Tuning a nanobody against a SPOR domain-containing protein

The target is a SPOR domain-containing protein from Roseococcus sp. SYP-B2431, and the chain shown may be one domain of it.

Target sequence: MHRIFLSAMLLLPAAGLAQAQTAVDCAGVLDIGNWSSELSRGYYTNRVDLRNLGQARISVTHSYRGAGAIISPPVVIAPGGFARRELARTQARQAAVALQSATTLTCTAQG

Starting nanobody sequence: QVQLQESGGGLEQAGDSLRLSCAASGLTFSISAMGWFRQAPGKEREFVAYITALGGSTYYTNSVKGRFTISRDNAKNTVYLQMNSLKPEDTAVYYCARRGAYGRFREPESYDYWGQGTQVTVSS

This is the structural model for those sequences.
Amino acid sequence: MHRIFLSAMLLLPAAGLAQAQTAVDCAGVLDIGNWSSELSRGYYTNRVDLRNLGQARISVTHSYRGAGAIISPPVVIAPGGFARRELARTQARQAAVALQSATTLTCTAQG
Amino acid sequence: QVQLQESGGGLEQAGDSLRLSCAASGLTFSISAMGWFRQAPGKEREFVAYITALGGSTYYTNSVKGRFTISRDNAKNTVYLQMNSLKPEDTAVYYCARRGAYGRFREPESYDYWGQGTQVTVSS
Repeated sequence: MHRIFLSAMLLLPAAGLAQAQTAVDCAGVLDIGNWSSELSRGYYTNRVDLRNLGQARISVTHSYRGAGAIISPPVVIAPGGFARRELARTQARQAAVALQSATTLTCTAQG
Repeated sequence: QVQLQESGGGLEQAGDSLRLSCAASGLTFSISAMGWFRQAPGKEREFVAYITALGGSTYYTNSVKGRFTISRDNAKNTVYLQMNSLKPEDTAVYYCARRGAYGRFREPESYDYWGQGTQVTVSS
């Protein structure tokens, strides 16, 4: 009885097609700033700006701890690229340090 | 805990070259971004140079572009600042620093660990 190892290898193309993804400290590869809380239509829209300072594409996921959190897919930022992330919609203005304390960024380098 | 120690400072003449070293201990160096800052007498600490993690991109303040080069050797946990074509206005205490979790890389407040500094004096 022949082993179907070749068929199993064909059934695992994701392993052969997967880009190497390496966890990295976001602050090691991103410039992170312009934490803002701006009034819009009866609530505050809370944001952060991200710029990719490194040479790899960076996939960024955020998690906001608190009411009004916005759940978003990861954003992929090319080298030199920019992204603005909406963190939450809140009933009160949030100070920049409060946004920082409530936000976790998770970064992976692709490539 | 992270400790940073600068070395290589001294008295130089204008036009000379000097290399500063910053030895780091206490982990995560290879995934940390690092910066050099300087403080002249009576002035605030100012950004000089920055290097991203992973041996990555470098950034400089305008007054040192083309003259200074930041580099890193992750095997030795060391950041370097090669300073060529020194000018009297480069006279300052030079500090290395490790980038903290947040903020912009040019801002001193974005750094969570600092060395004690090394004096560089450039006479005309």

Both chains are numbered sequentially as shown. Every structure and every outcome below was computed, the effects being read from scores of the modelled interface and not from any experiment.

Trial 1 makes the mutation G103D in CDR3 of the starting design, and it is predicted to destabilize the complex. In the parent, G103 pairs backbone to backbone with I32, on a strand of the target. With aspartate there, the model no longer places the nanobody reliably, so no replacement contact can be read. A likely reason is size: glycine has no side chain, and this position lies close against the strand. The parent is unchanged.

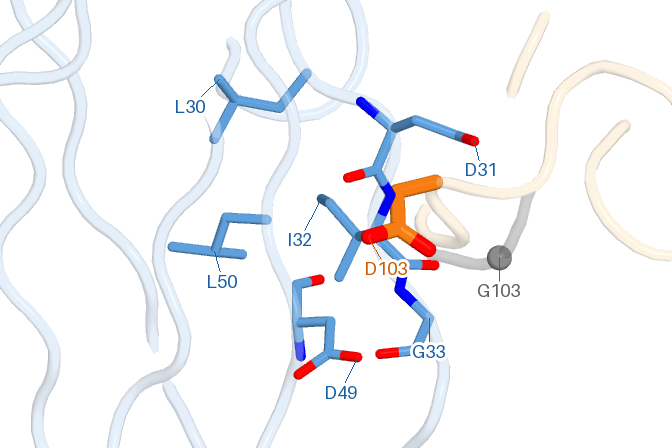
Close-up of G103D, laid onto the parent's pose, with the old side chain in gray, the new one in orange and target residues including I32, D31 and D49 in blue. Throughout, dashed lines are the polar contacts of just the one model drawn; the text counts only contacts that most of the models share.

Trial 2 turns to the next CDR3 residue with R104T, which is inferior to the parent by the score. R104 forms a salt bridge with the target's D31, packs against D31 and G33, and hydrogen-bonds to N34 in the loop that follows. Threonine is short and uncharged, so it cannot form the salt bridge, which probably contributes to the predicted loss. The variant's pose is too uncertain to show what threonine does instead. The starting design remains the parent.

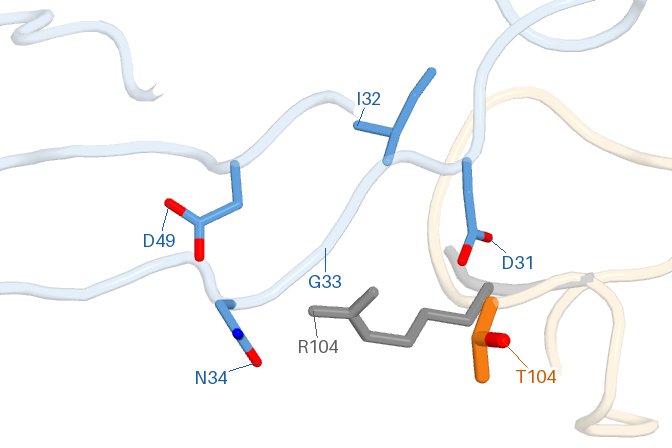
Close-up of R104T, laid onto the parent's pose, with the target's D31, G33 and N34 among the residues drawn.

Trial 3 combines A33F in CDR1 with G103E in CDR3, and the pair is predicted to diminish binding. A33 is a small residue packed on G28 in a helix of the target, while G103 holds the backbone pairing with I32. Both mutations put a much larger side chain where the parent has almost none, and crowding is a reasonable inference. The binding mode is not confidently predicted, and the trial cannot divide the loss between the two. Neither mutation is kept.

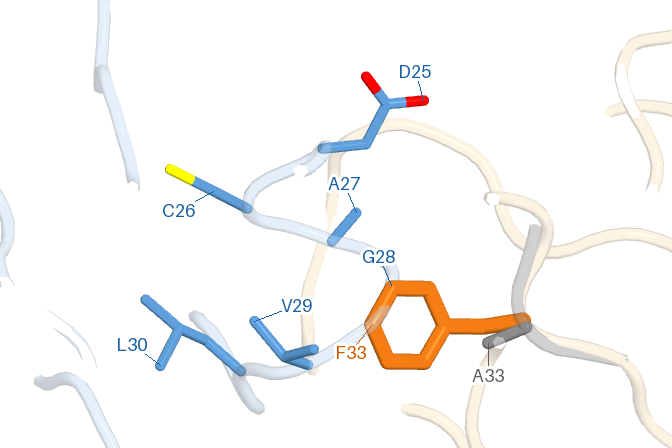
Close-up of A33F, laid onto the parent's pose, with the target's D25, A27, G28 and V29 among the residues drawn.

Trial 4 pairs Y59L in CDR2 with R104P in CDR3, a predicted loss against the parent. The side chain of Y59 hydrogen-bonds to the backbone of L53, a loop residue of the target, and also packs on L53. Leucine could keep some greasy contact but has no hydroxyl for the hydrogen bond, and proline at 104 cannot replace arginine's charge beside D31. Either change could be responsible, and the model offers no dependable pose to settle it. The parent stays as it was.

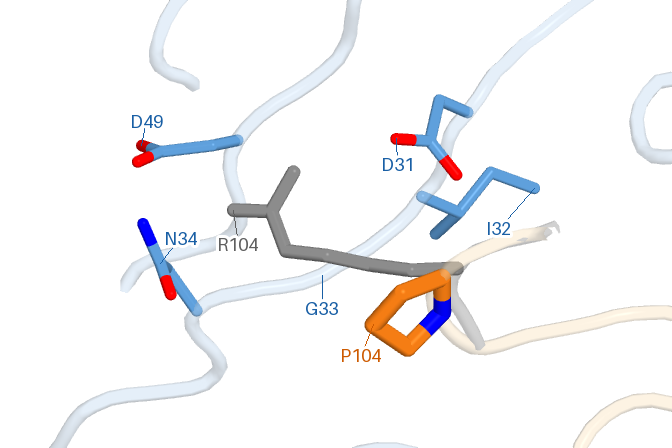
Close-up of R104P, laid onto the parent's pose, with the target's D31, G33 and N34 among the residues drawn.

Trial 5 tests F105Y in CDR3, and the mutation is predicted to stabilize the complex. F105 packs on the target's L53, and its backbone hydrogen-bonds to D31. Y105 does exactly the same in the model. The two side chains share an aromatic ring and differ by one hydroxyl, so it makes sense that the packing survives, but the listed contacts do not explain the improvement. F105Y is carried forward, and the design bearing it becomes the parent.

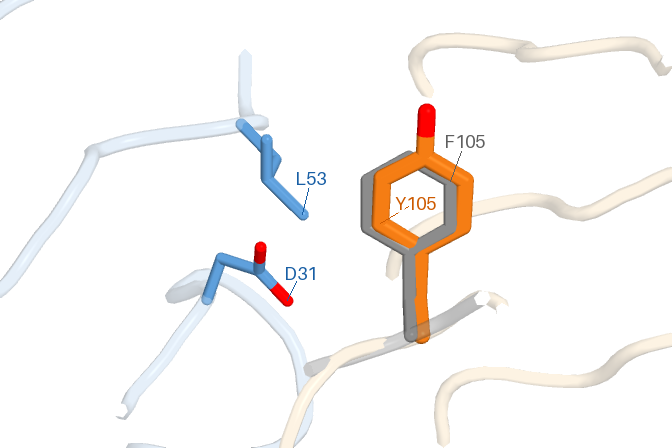
Close-up of F105Y, with the target's D31 and L53 drawn.

Trial 6 returns to the CDR3 glycine with G103N, which is far inferior to the new parent by the score. Asparagine is close in size to aspartate but carries no charge, so charge alone cannot account for the trouble at this position. What aspartate, glutamate and asparagine have in common is a side chain, and the simplest inference is that the site beside I32 has little room for one. Confidence in the modelled complex is again lost, and the parent is retained.

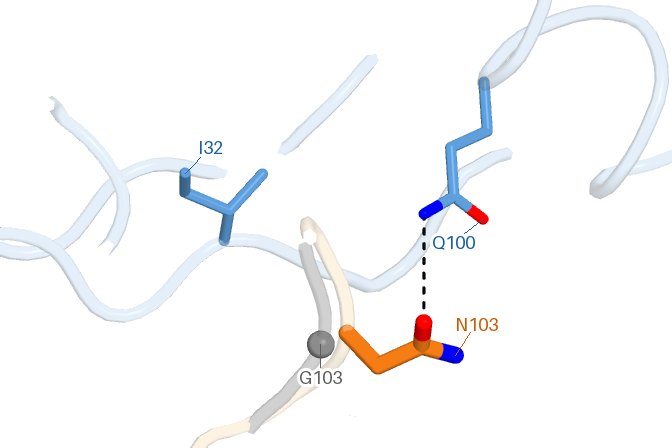
Close-up of G103N, with the target's I32 and Q100 drawn.

Trial 7 joins A33L in CDR1 to S57W in CDR2, and the combination is predicted to diminish binding greatly. A33 packs on the target's G28, and the side chain of S57 hydrogen-bonds to the backbone of L53. Leucine is bulkier than alanine, and tryptophan is far bulkier than serine, so crowding at one or both sites is plausible. With no trustworthy pose and two changes at once, the blame cannot be assigned. The parent is unchanged.

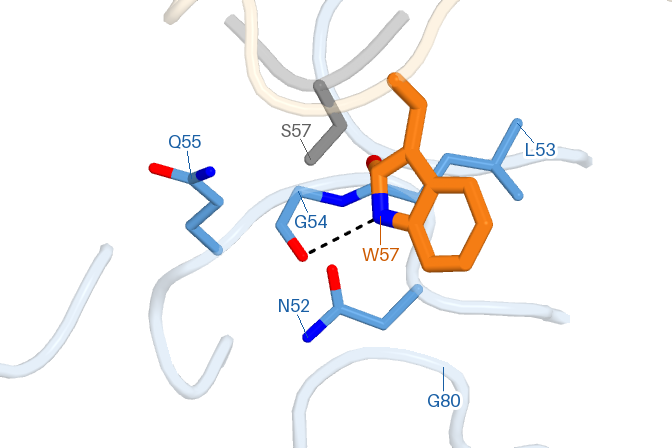
Close-up of S57W, with the target's L53, G54 and Q55 among the residues drawn.

Trial 8 makes a single change in CDR2, A53L, and the predicted loss is large. A53 sits against the target's helix, packing on G28 and pairing with it backbone to backbone. Leucine adds bulk to a contact made between two very small residues, which may push the chains apart. The prediction does not settle on a binding mode for this variant, so neither contact can be said to persist. The alanine stays in the parent.

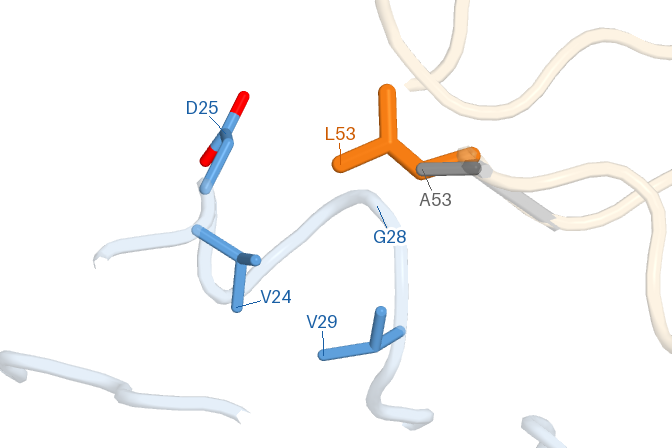
Close-up of A53L, with the target's V24, D25, G28 and V29 drawn.

Trial 9 puts an aromatic residue at the arginine position of CDR3 with R104Y, which is predicted to destabilize the complex strongly. In this parent, R104 is modelled as packing on the target's D31. Tyrosine can pack too, but it gives up the positive charge next to an acidic residue, a plausible cost in this background. The variant's placement is not reliable enough to show where the ring goes. R104 is kept.

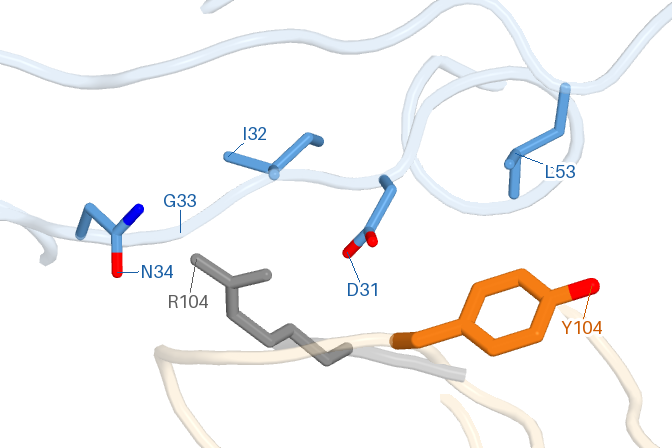
Close-up of R104Y, with the target's D31, G33, N34 and L53 among the residues drawn.

Trial 10 examines A101I, also in CDR3, and the variant is far inferior by the score. A101 makes only slight contact with the target's A27 and I32, so the parent has little to lose here in direct interactions. Isoleucine might have been expected to suit these nonpolar neighbours, yet the model cannot position the complex with confidence. The added bulk may not fit, though the contacts themselves do not show why the effect is so large. The parent stands.

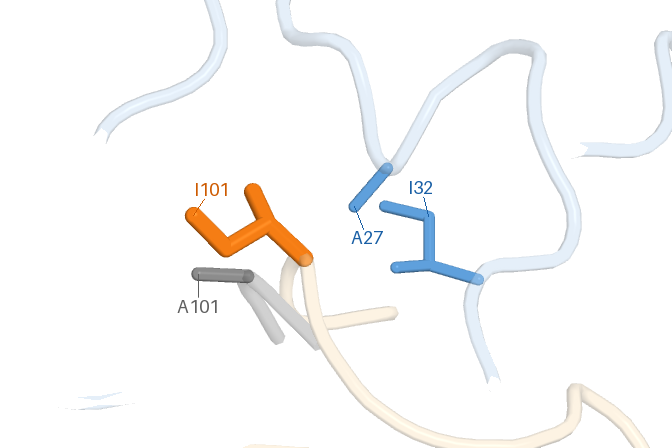
Close-up of A101I, laid onto the parent's pose, with the target's A27 and I32 drawn.

Trial 11 removes a single hydroxyl with Y102F in CDR3, and binding is predicted to diminish greatly. Y102 packs on the target's I32 and W35, and its side chain hydrogen-bonds to the backbone of T103. Phenylalanine keeps the ring but cannot make that hydrogen bond, which may account for part of the loss in this background. A drop this large seems more than one hydrogen bond would explain, and the uncertain pose gives no further clue. Y102 remains in the parent.

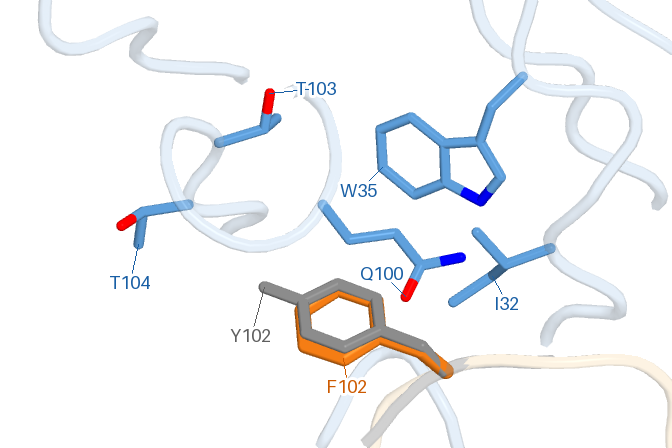
Close-up of Y102F, laid onto the parent's pose, with the target's I32, W35, Q100 and T103 among the residues drawn.

Trial 12 introduces a charge into CDR2 with G55D, and the complex is predicted to be far more stable than the parent. G55 only grazes the target's Q55. D55 packs on G54 and Q55, and its side chain hydrogen-bonds to the backbone of Q55, so a polar side chain appears to suit this exposed loop. Elsewhere, Y102 gains packing on the target's L105, while S57 loses its hydrogen bond to the backbone of L53. G55D is carried forward in a new parent.

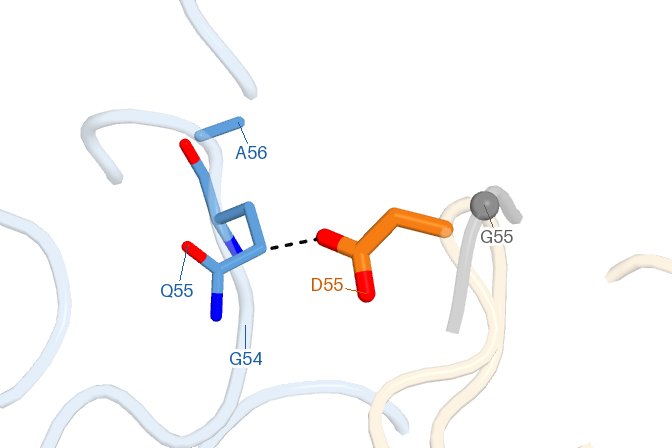
Close-up of G55D, with the target's G54, Q55 and A56 drawn.

Trial 13 replaces two CDR3 arginines at once, R99Y and R104N, a large predicted loss. R99 forms a salt bridge with the target's D31, packs on A27 and hydrogen-bonds to the backbone of A27 and L30. In this parent R104 also bridges to D31, and it pairs backbone to backbone with I32. The double mutation removes both positive charges facing D31, a probable reason for the loss, though the share of each is unknown. No confident complex is predicted, and both arginines are retained.

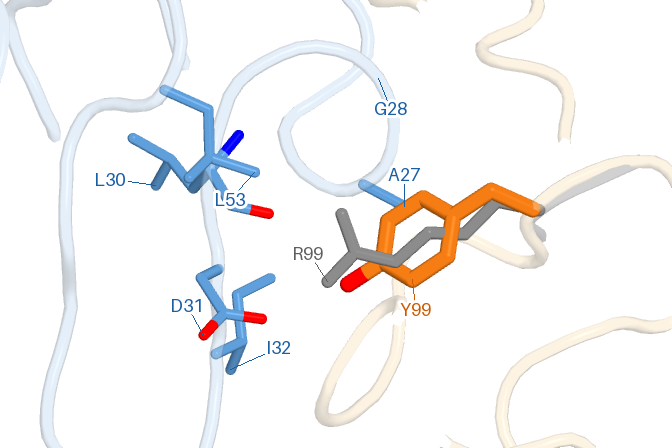
Close-up of R99Y, laid onto the parent's pose, with the target's A27, L30 and D31 among the residues drawn.

Trial 14 revisits the small CDR2 residue with A53N, and the variant scores far below the parent. Here the contact at the mutated position can be read: N53 still packs on the target's G28, but the backbone pairing that A53 makes with G28 is gone. Asparagine is larger than alanine, as leucine is, and the extra size may disturb the close approach that the pairing needs. The parent keeps A53.

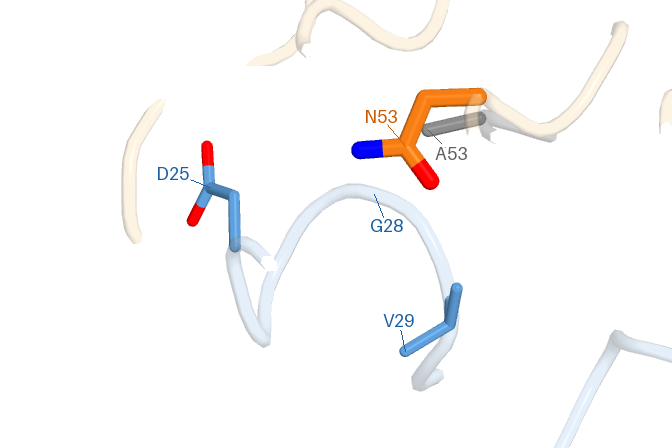
Close-up of A53N, with the target's D25, G28 and V29 drawn.

Trial 15 applies Y102F to the parent that now contains D55, and the result is a predicted gain. Y102 in this parent packs on I32, W35, Q100 and L105 of the target, and its side chain hydrogen-bonds to the backbone of L105. F102 loses that hydrogen bond and the contact with L105, but keeps its packing on I32, W35 and Q100. An aromatic, nonpolar ring evidently suits this surface, yet the contacts do not explain why losing the hydroxyl helps. Trial 11 made the same substitution without D55 and had the opposite outcome, so the effect depends on background. F102 enters the parent.

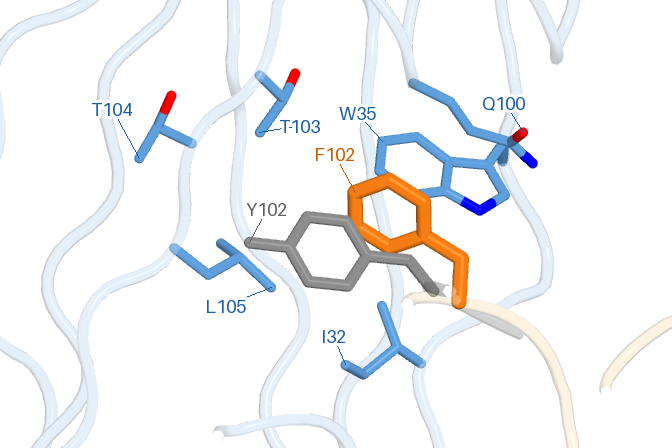
Close-up of Y102F in the parent containing D55, with the target's I32, W35, Q100 and L105 among the residues drawn.

Trial 16 combines I31T in CDR1 with R104Y in CDR3, and the pair is superior to the parent by the score. I31 packs on the target's D25, whereas T31 hydrogen-bonds to it, a better match of polarity. R104 packs on D31; Y104 packs on D31 and G33, and its side chain hydrogen-bonds to the backbone of N34. D55 also gains a hydrogen bond to the backbone of A56, while R99 loses the one to A27. R104Y alone failed in trial 9, but the background has since changed as well, so the gain cannot be credited to either mutation. Both are carried forward.

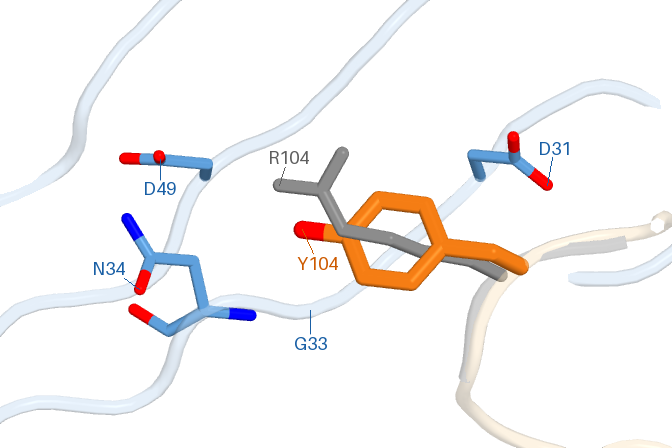
Close-up of R104Y, with the target's D31, G33, N34 and D49 drawn.

The design from trial 16 is the overall best, and it is predicted to bind far better than the starting nanobody. It carries I31T, G55D, Y102F, R104Y and F105Y.

Final nanobody sequence: QVQLQESGGGLEQAGDSLRLSCAASGLTFSTSAMGWFRQAPGKEREFVAYITALDGSTYYTNSVKGRFTISRDNAKNTVYLQMNSLKPEDTAVYYCARRGAFGYYREPESYDYWGQGTQVTVSS

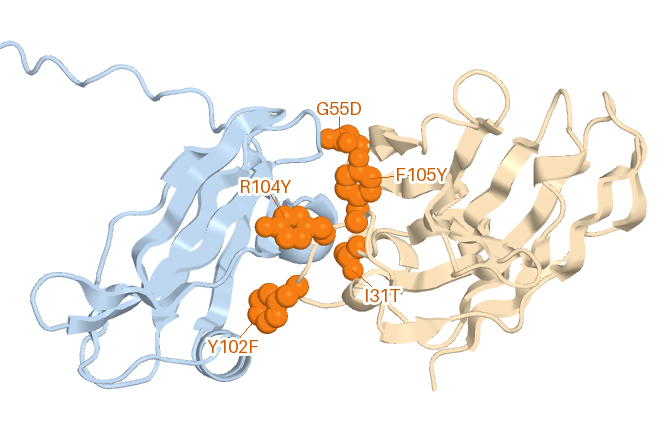
The whole final complex, with the target in pale blue, the nanobody in pale orange and the side chains that differ from the start as orange spheres.

For this target, the predictions favor a nanobody that stays small where it meets the helix and strand, and places aromatic and polar side chains around them. G103 should remain glycine: aspartate and asparagine each fail alone, and glutamate fails alongside A33F. A53 should remain alanine, since leucine and asparagine both cost heavily beside G28. A33 probably also needs to be small, though its larger replacements were tried only in pairs, and isoleucine at 101 is best avoided.

Aromatic residues are favored at 102 and 105, against I32, W35 and Q100 and against L53 respectively. Tyrosine is preferred to phenylalanine at 105, while phenylalanine at 102 helps only once D55 is present. At 55, aspartate is the clearest single improvement, reaching the loop around Q55. Threonine at 31 offers D25 a polar partner, but its benefit was never isolated.

D31 favors a positive charge nearby, and R99 supplies it in the final model. Position 104 is less settled: threonine fails alone, proline and asparagine fail in pairs, and tyrosine succeeds only in the later background together with I31T. Y59 is worth keeping for its contacts with L53, although its loss was tested only alongside R104P. The broader lesson is that a substitution's predicted value belongs to its background, so a mutation rejected early can merit another trial after its surroundings change.